Student: The target is a post-transcriptional regulator from Bacillales, possibly a single domain of it: MEMHHWYAQVASLCESKAEEFGLLGYENVGPKDIWECVVSTYKQEPPLHQLVNDILSLKPNKYMNYLMVQMYKNS

The starting binder is a nanobody, numbered sequentially along its chain: QVQLQESGGGLVQAGGSLRLSCAASGSISSTILDGWYRQAPGKQREFVAISIDDFIHYAGSVKGRFTISRDNAKNTVYLQMNSLEPEDTAVYYCNVYAGFRAYWGQGTQVTVSA

This is the structural model for those sequences.
């Protein structure tokens, strides 16, 4: 959440990735879900180009693994 | 089906300028990101510039000297490189993200002599 200032700069990438997931059959994935998944992996704030690459390279299986971990933490 | 072709590289003396062009060979849907990367012999590929909508970001080593831009009518991405230094010598690659796909060019050589 310390990275909120970057979100506006990459929001369209998160929107595109969420739309990509929807076309692949992964419903109810929004741009904020993409964002939270990607930023959850960082120990320190990355350079912007690394954040960009990580959003564009995110695969559905990695996102689904992230969701499973979140479900476990909330149980 | 869509291919990117870089041009405008070459040999230039330190302090000089070059403008790289990256033209698409086909129709690309709305682009979301334009980018430039470079790779010198024996080194890892290095980030140079990206443009996402209205936001532009440069590597610190080129900020103030390089400018990324796009001409949508020509479907072409540019990198204006001013005040070139020998350390800018590399193969430069353009990158475009559109239609849920990343496109990369084949690269163009830039050599900056002292």
């Amino acid at each position: 959440m310390e990275m909120h200032h970057w979100y506006a700069q990459v929001a369209s990438l998160c929107e595109s990735k969420a739309e990509e997931f929807g076309l692949l059959g992964y419903e109810n994935v929004g741009p904020k879900d993409i964002w939270e998944c990607v930023v959850s992996t960082y120990k320190q704030e990355p350079p912007l180009h690394q954040l960009v690459n990580d959003i564009l390279s995110l695969k559905p299986n990695k996102y689904m693994n992230y969701l499973m971990v979140q479900m476990y933490k909330n149980s | 089906q869509v291919q990117l072709q870089e041009s405008g590289g070459g040999l230039v003396q330190a302090g000089g300028s070059l403008r790289l062009s990256c033209a698409a060979s086909g129709s690309i849907s709305s682009t979301i990101l334009d980018g430039w990367y470079r790779q010198a012999p024996g080194k890892q590929r290095e980030f140079v510039a990206i443009s996402i909508d209205d936001f532009i970001h440069y590597a610190g080593s080129v900020k103030g000297r390089f400018t990324i831009s796009r001409d949508n009518a020509k479907n072409t991405v540019y990198l204006q490189m001013n005040s070139l230094e020998p350390e800018d010598t590399a193969v430069y690659y353009c990158n475009v993200y559109a239609g849920f796909r990343a496109y990369w060019g084949q690269g163009t050589q830039v050599t900056v002599s002292a």

Where do they meet?

Tutor: On target helices offering hydrophobic Leu13, Leu23, Leu48, Val52 and Leu56 alongside polar Gln9, Ser12, Ser16, Glu19 and Glu20. The nanobody uses all three CDR loops and framework Phe47. Every structure and binding effect here is computed, not measured.

Student: What do A98I and A102L do in the binder's CDR3?

Tutor: They are predicted to boost binding, and this becomes the working design. Neither position touches the target steadily, before or after, but binder Tyr97 now packs against target Ser16 and hydrogen-bonds to it. The larger side chains may help position the loop.

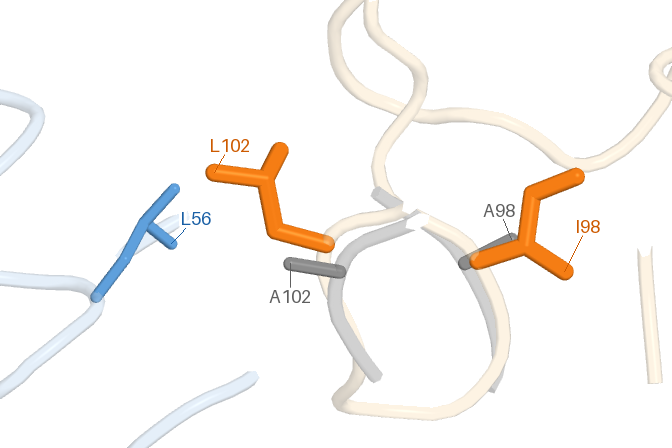
A98I and A102L with target Leu56; close-ups show old side chains in gray, new ones in orange and target residues in blue. These views use one predicted model apiece and draw its polar contacts as dashes; a bond that most other predictions lack is treated as absent in the text.

Student: From there, F55N, F100K and L102V?

Tutor: Binding is predicted to diminish sharply, with no reliable placement on the target. In the working design, CDR2's Phe55 rests on target Ala8 and Gln9, and CDR3's Phe100 covers target Ser16, Glu19, Glu20 and Leu23. Polar replacements probably cannot supply those flat packing surfaces.

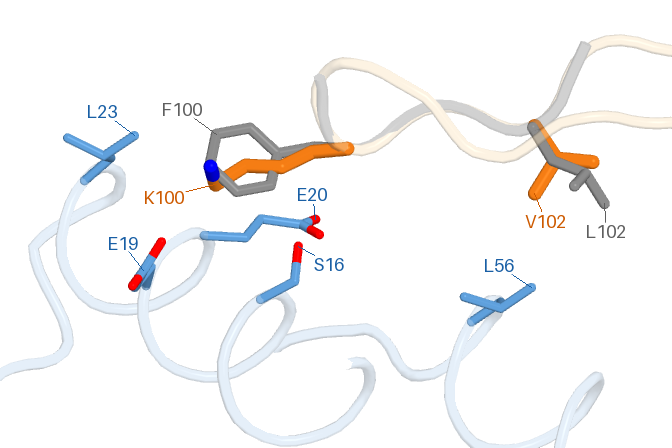
F100K and L102V with target Ser16, Glu19, Glu20, Leu23 and Leu56.

Student: How about Y97D with L102Y?

Tutor: That pair is predicted to diminish binding greatly, leaving the pose uncertain. Aspartate would put a short, charged group where the binder's tyrosine spans target Ser16 and hydrophobic Leu56.

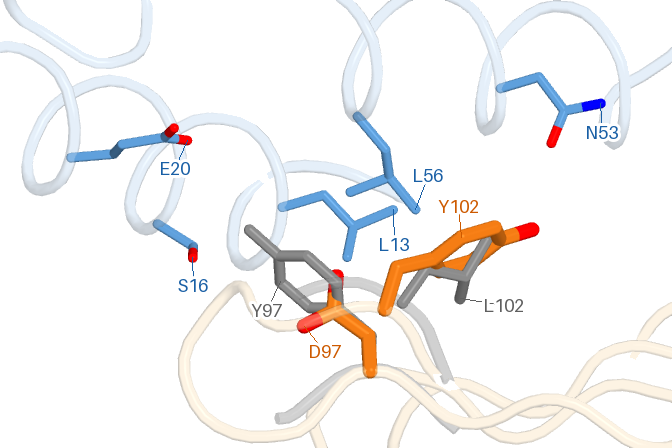
Y97D and L102Y laid onto the earlier pose, with target Leu13, Ser16, Glu20 and Leu56.

Student: And I32T in CDR1, with F55A?

Tutor: The prediction is much diminished binding. Binder Ile32 packs against target Ser12 and Leu13, which threonine only grazes, while alanine loses Phe55's steady contacts. Both smaller side chains seem to leave surface uncovered.

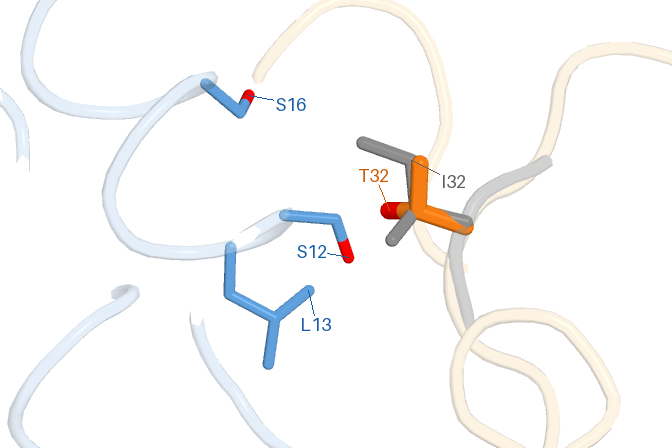
I32T with target Ser12, Leu13 and Ser16.

Student: What about F55S and F100K?

Tutor: These are predicted to diminish binding severely, and no dependable pose emerges. Lysine might seem suited to the target's glutamates, but any attraction apparently cannot offset removing both rings.

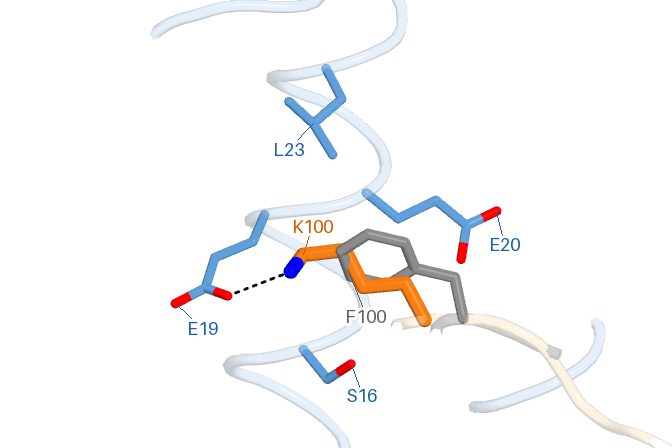
F100K with target Ser16, Glu19, Glu20 and Leu23.

Student: Suppose we take Y97I and L102K.

Tutor: Predicted binding diminishes steeply, without a trustworthy pose. Isoleucine stays hydrophobic but lacks tyrosine's reach and its hydroxyl for target Ser16. The added lysine could also contribute.

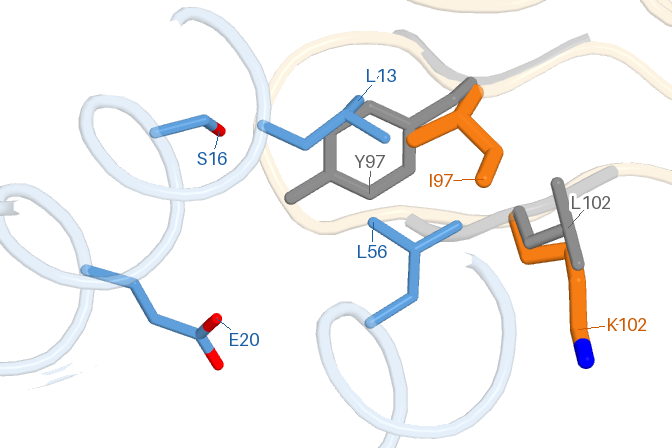
Y97I and L102K laid onto the earlier pose, with target Leu13, Ser16, Glu20 and Leu56.

Student: What happens with F55M and Y97F?

Tutor: They are predicted to diminish binding substantially. Binder Phe97 still meets target Leu56 but loses both packing and hydrogen bonding to Ser16. Binder Met55 keeps target Gln9 and loses Ala8. The hydroxyl looks valuable, though this variant doesn't isolate it.

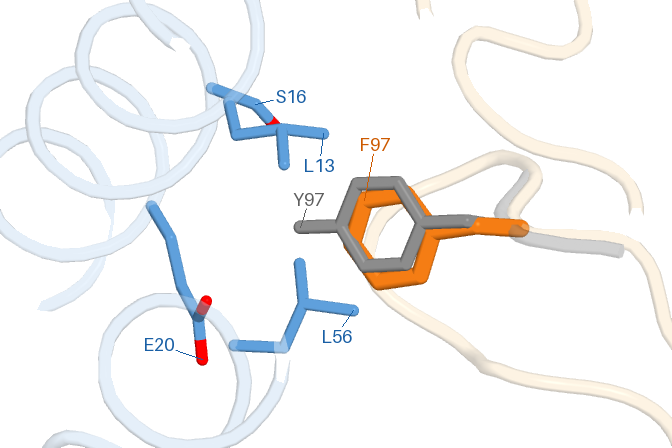
Y97F with target Leu13, Ser16, Glu20 and Leu56.

Student: And L33V, Y97F and F100Y together?

Tutor: Binding is again predicted to diminish greatly. CDR1's Val33 adds target Val52 and Leu56 to its Leu13 contact, and CDR2's packing shifts. However, binder Phe97 and Tyr100 both lose target Ser16, and Tyr100 also loses Glu19. The extra hydrophobic contacts apparently don't compensate.

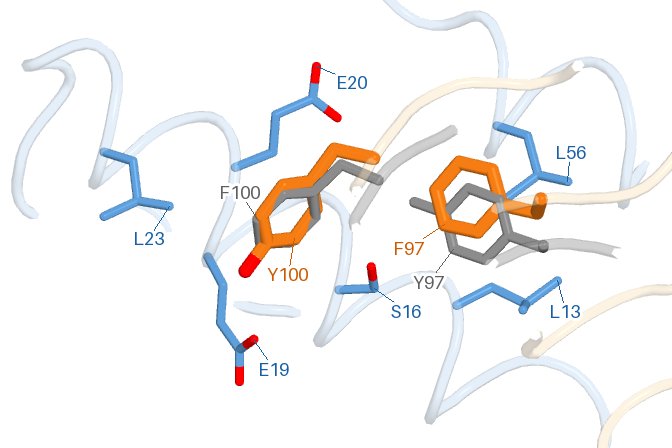
F100Y and Y97F with target Leu13, Ser16, Glu19, Glu20, Leu23 and Leu56.

Student: How does F100Y fare with L102E?

Tutor: Predicted binding is heavily diminished, and the placement is unreliable. Binder Leu102 has no steady target contact to lose, so contacts explain little. Glutamate might disturb the loop or be repelled by the target's acidic residues.

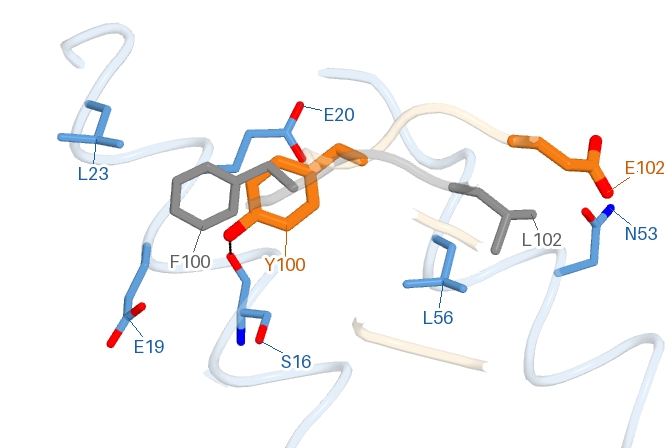
F100Y and L102E with target Ser16, Glu19, Glu20, Leu23 and Leu56.

Student: And F100Y with I32M?

Tutor: This is predicted to leave binding about unchanged, so the working design stays. Binder Tyr100 retains phenylalanine's contacts and hydrogen-bonds to target Glu19, while binder Met32 extends to target Ser16. Tyrosine can evidently fit, suggesting that the accompanying edits matter in the earlier F100Y variants.

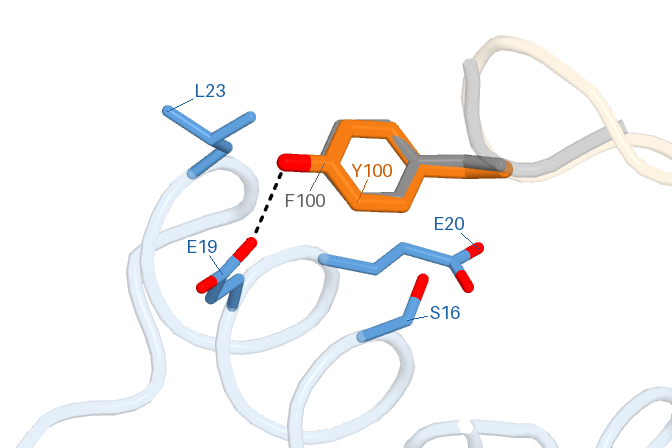
F100Y with target Ser16, Glu19, Glu20 and Leu23.

Student: What comes of I32Y, F55L and F100H?

Tutor: They are predicted to diminish binding drastically, with no convincing pose. Tyrosine may crowd target Ser12 and Leu13 while the other replacements offer less hydrophobic surface, but their effects can't be separated.

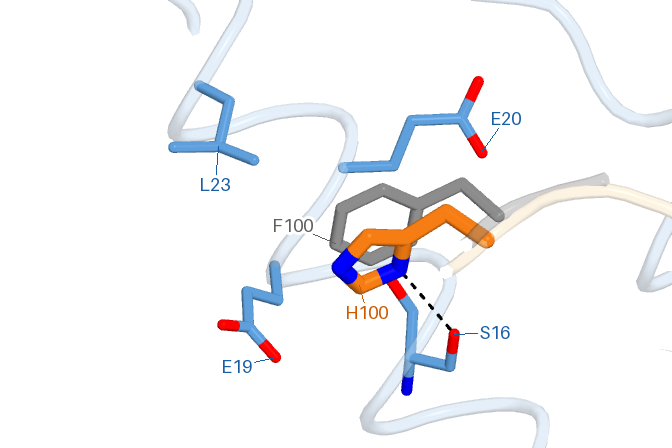
F100H with target Ser16, Glu19, Glu20 and Leu23.

Student: Within CDR2, what about D53Q and F55V?

Tutor: The pair is predicted to diminish binding. Binder Gln53 preserves aspartate's hydrogen bond to target Ser12, and binder Ile50 gains target His49. Yet Val55 loses target Ala8 and merely brushes Gln9, making the missing ring the likelier cause.

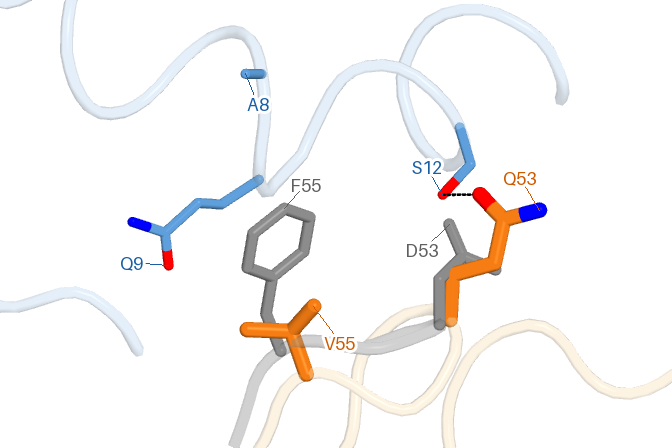
D53Q and F55V with target Ala8, Gln9 and Ser12.

Student: And I50T with I52Q, in the same loop?

Tutor: Binding is predicted to diminish by a wide margin, and the pose becomes doubtful. Binder Ile50 packs against target Val52, and binder Ile52 against target Leu13. Polar groups are probably costly to bury there.

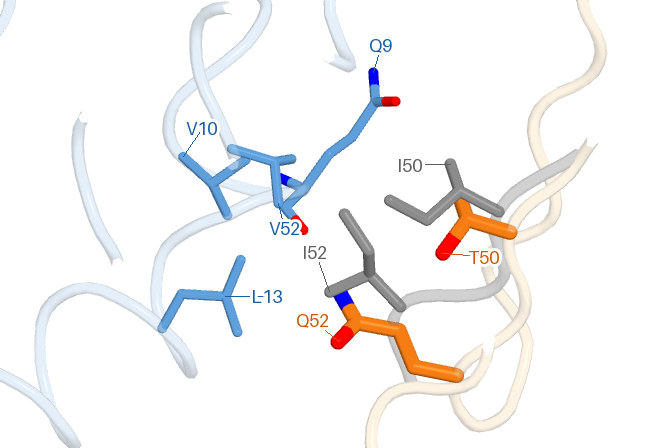
I50T and I52Q laid onto the earlier pose, with target Gln9, Val10, Leu13 and Val52.

Student: What do L33V and F100L give?

Tutor: Greatly diminished predicted binding, with no credible placement. Both remain hydrophobic, so shape may matter: valine is shorter than the leucine contacting target Leu13, and leucine lacks Phe100's broad face.

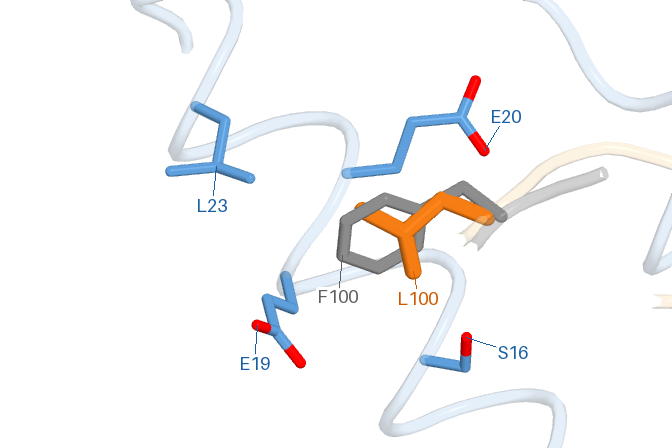
F100L with target Ser16, Glu19, Glu20 and Leu23.

Student: How about F55V and Y97Q?

Tutor: These are predicted to diminish binding strongly, leaving the arrangement unresolved. Glutamine can hydrogen-bond, but presumably replaces tyrosine's packing on target Leu56 poorly, and the ring beside target Gln9 is gone too.

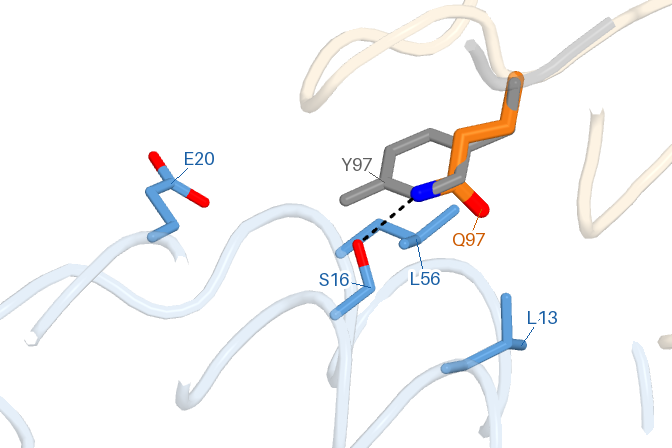
Y97Q with target Leu13, Ser16, Glu20 and Leu56.

Student: What about T31A in CDR1 and H57D in CDR2?

Tutor: They are predicted to boost binding, giving a new working design. Binder position 31 makes no steady contact either way. Asp57 keeps target Leu48 but loses histidine's hydrogen bond to target Gln9. Meanwhile, binder Phe55 trades target Ala8 for Trp6 and Leu48, and binder Tyr97 gains target Leu13. Better seating of those rings may outweigh the lost bond.

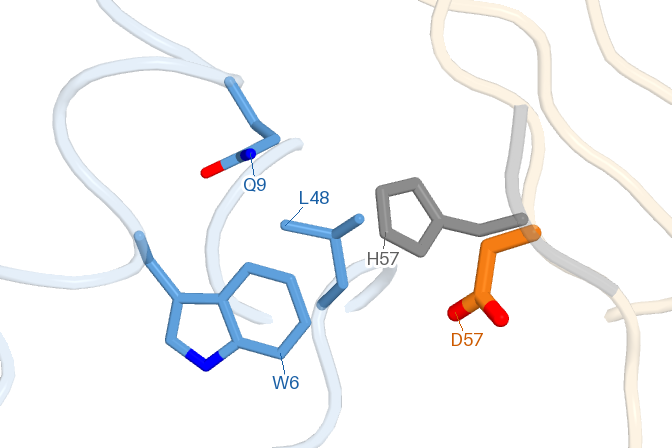
H57D with target Trp6, Gln9 and Leu48.

Student: From that design, I32L, D54G and R101T?

Tutor: Predicted binding gets a boost, and these edits carry into the working design. Binder Leu32 meets target Ser12 and Leu13 just as isoleucine does, while binder positions 54 and 101 stay without steady contacts. The contacts don't explain the gain.

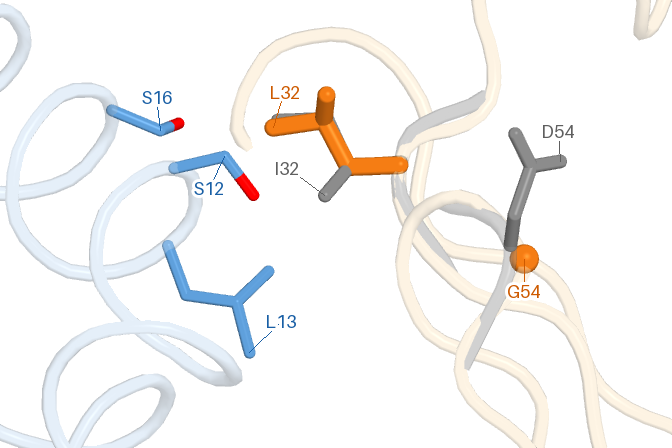
I32L and D54G with target Ser12, Leu13 and Ser16.

Student: And G99S with F100I?

Tutor: That variant is predicted to diminish binding considerably. Binder Ser99 gains a backbone hydrogen bond to target Ser16, but Ile100 keeps only target Glu20, losing Ser16, Glu19 and Leu23. The bond seems a poor exchange for the ring's coverage.

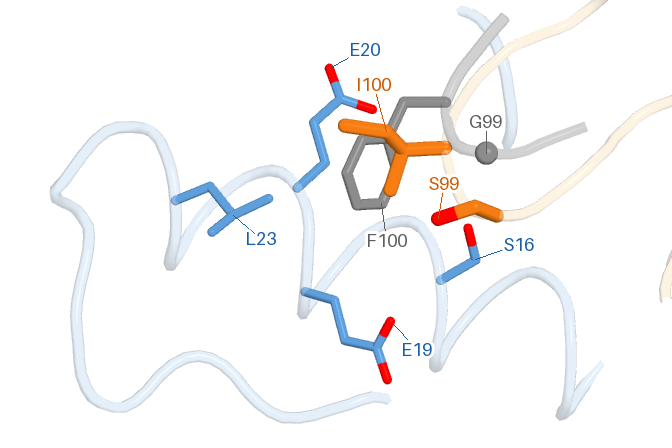
G99S and F100I with target Ser16, Glu19, Glu20 and Leu23.

Student: What of I52L and F100H?

Tutor: Binding is predicted to diminish. Binder Leu52 keeps target Leu13 and adds Val10, while binder His100 and the Gly99 backbone hydrogen-bond to target Ser16. Histidine still packs against target Glu19 and Glu20 but misses Leu23, and that hydrophobic loss may outweigh the additions.

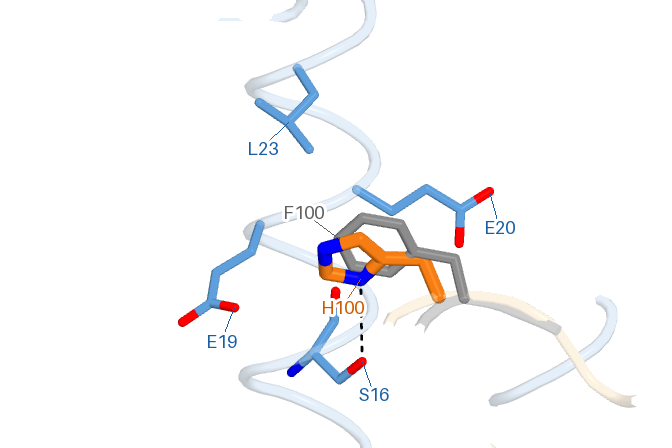
F100H with target Ser16, Glu19, Glu20 and Leu23.

Student: Which design comes out best overall?

Tutor: The one carrying T31A, I32L, D54G, H57D, A98I, R101T and A102L. It is predicted to bind far better than the start, with a confidently modelled interface: QVQLQESGGGLVQAGGSLRLSCAASGSISSALLDGWYRQAPGKQREFVAISIDGFIDYAGSVKGRFTISRDNAKNTVYLQMNSLEPEDTAVYYCNVYIGFTLYWGQGTQVTVSA

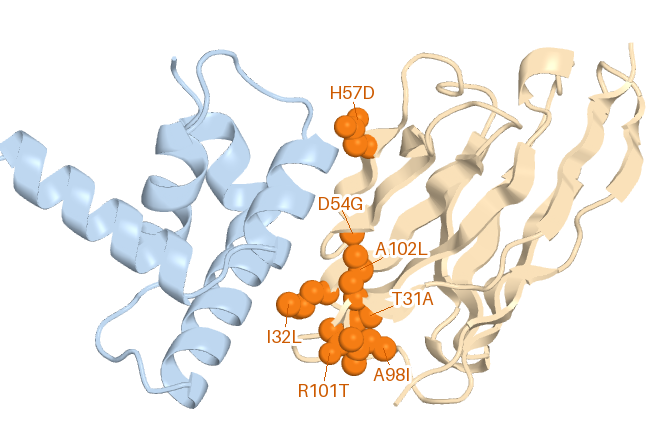
The final complex, target in pale blue and binder in pale orange, with side chains differing from the start as orange spheres.

Student: So what does this target want from a binder?

Tutor: The predictions favor three aromatic anchors on the binder: Phe55 against target Trp6, Gln9 and Leu48; Tyr97 against target Leu13 and Leu56, with a hydrogen bond to Ser16; and Phe100 across target Ser16, Glu19, Glu20 and Leu23. Tyrosine can serve at position 100, at least alongside Met32.

They also favor aliphatic side chains at binder positions 32, 33, 50 and 52, covering target Leu13 and Val52, and a hydrogen-bonding partner at 53 for target Ser12. Binder Phe47 meets target His49, though no variant tests it. The predicted gains come with edits around the anchors, including larger hydrophobic residues at binder positions 98 and 102.

Since edits always come in groups, individual roles remain inferences. Still, the predictions argue against shrinking the anchors, making the aliphatic patch polar, putting charge at binder position 102, or trading broad ring packing for extra hydrogen bonds.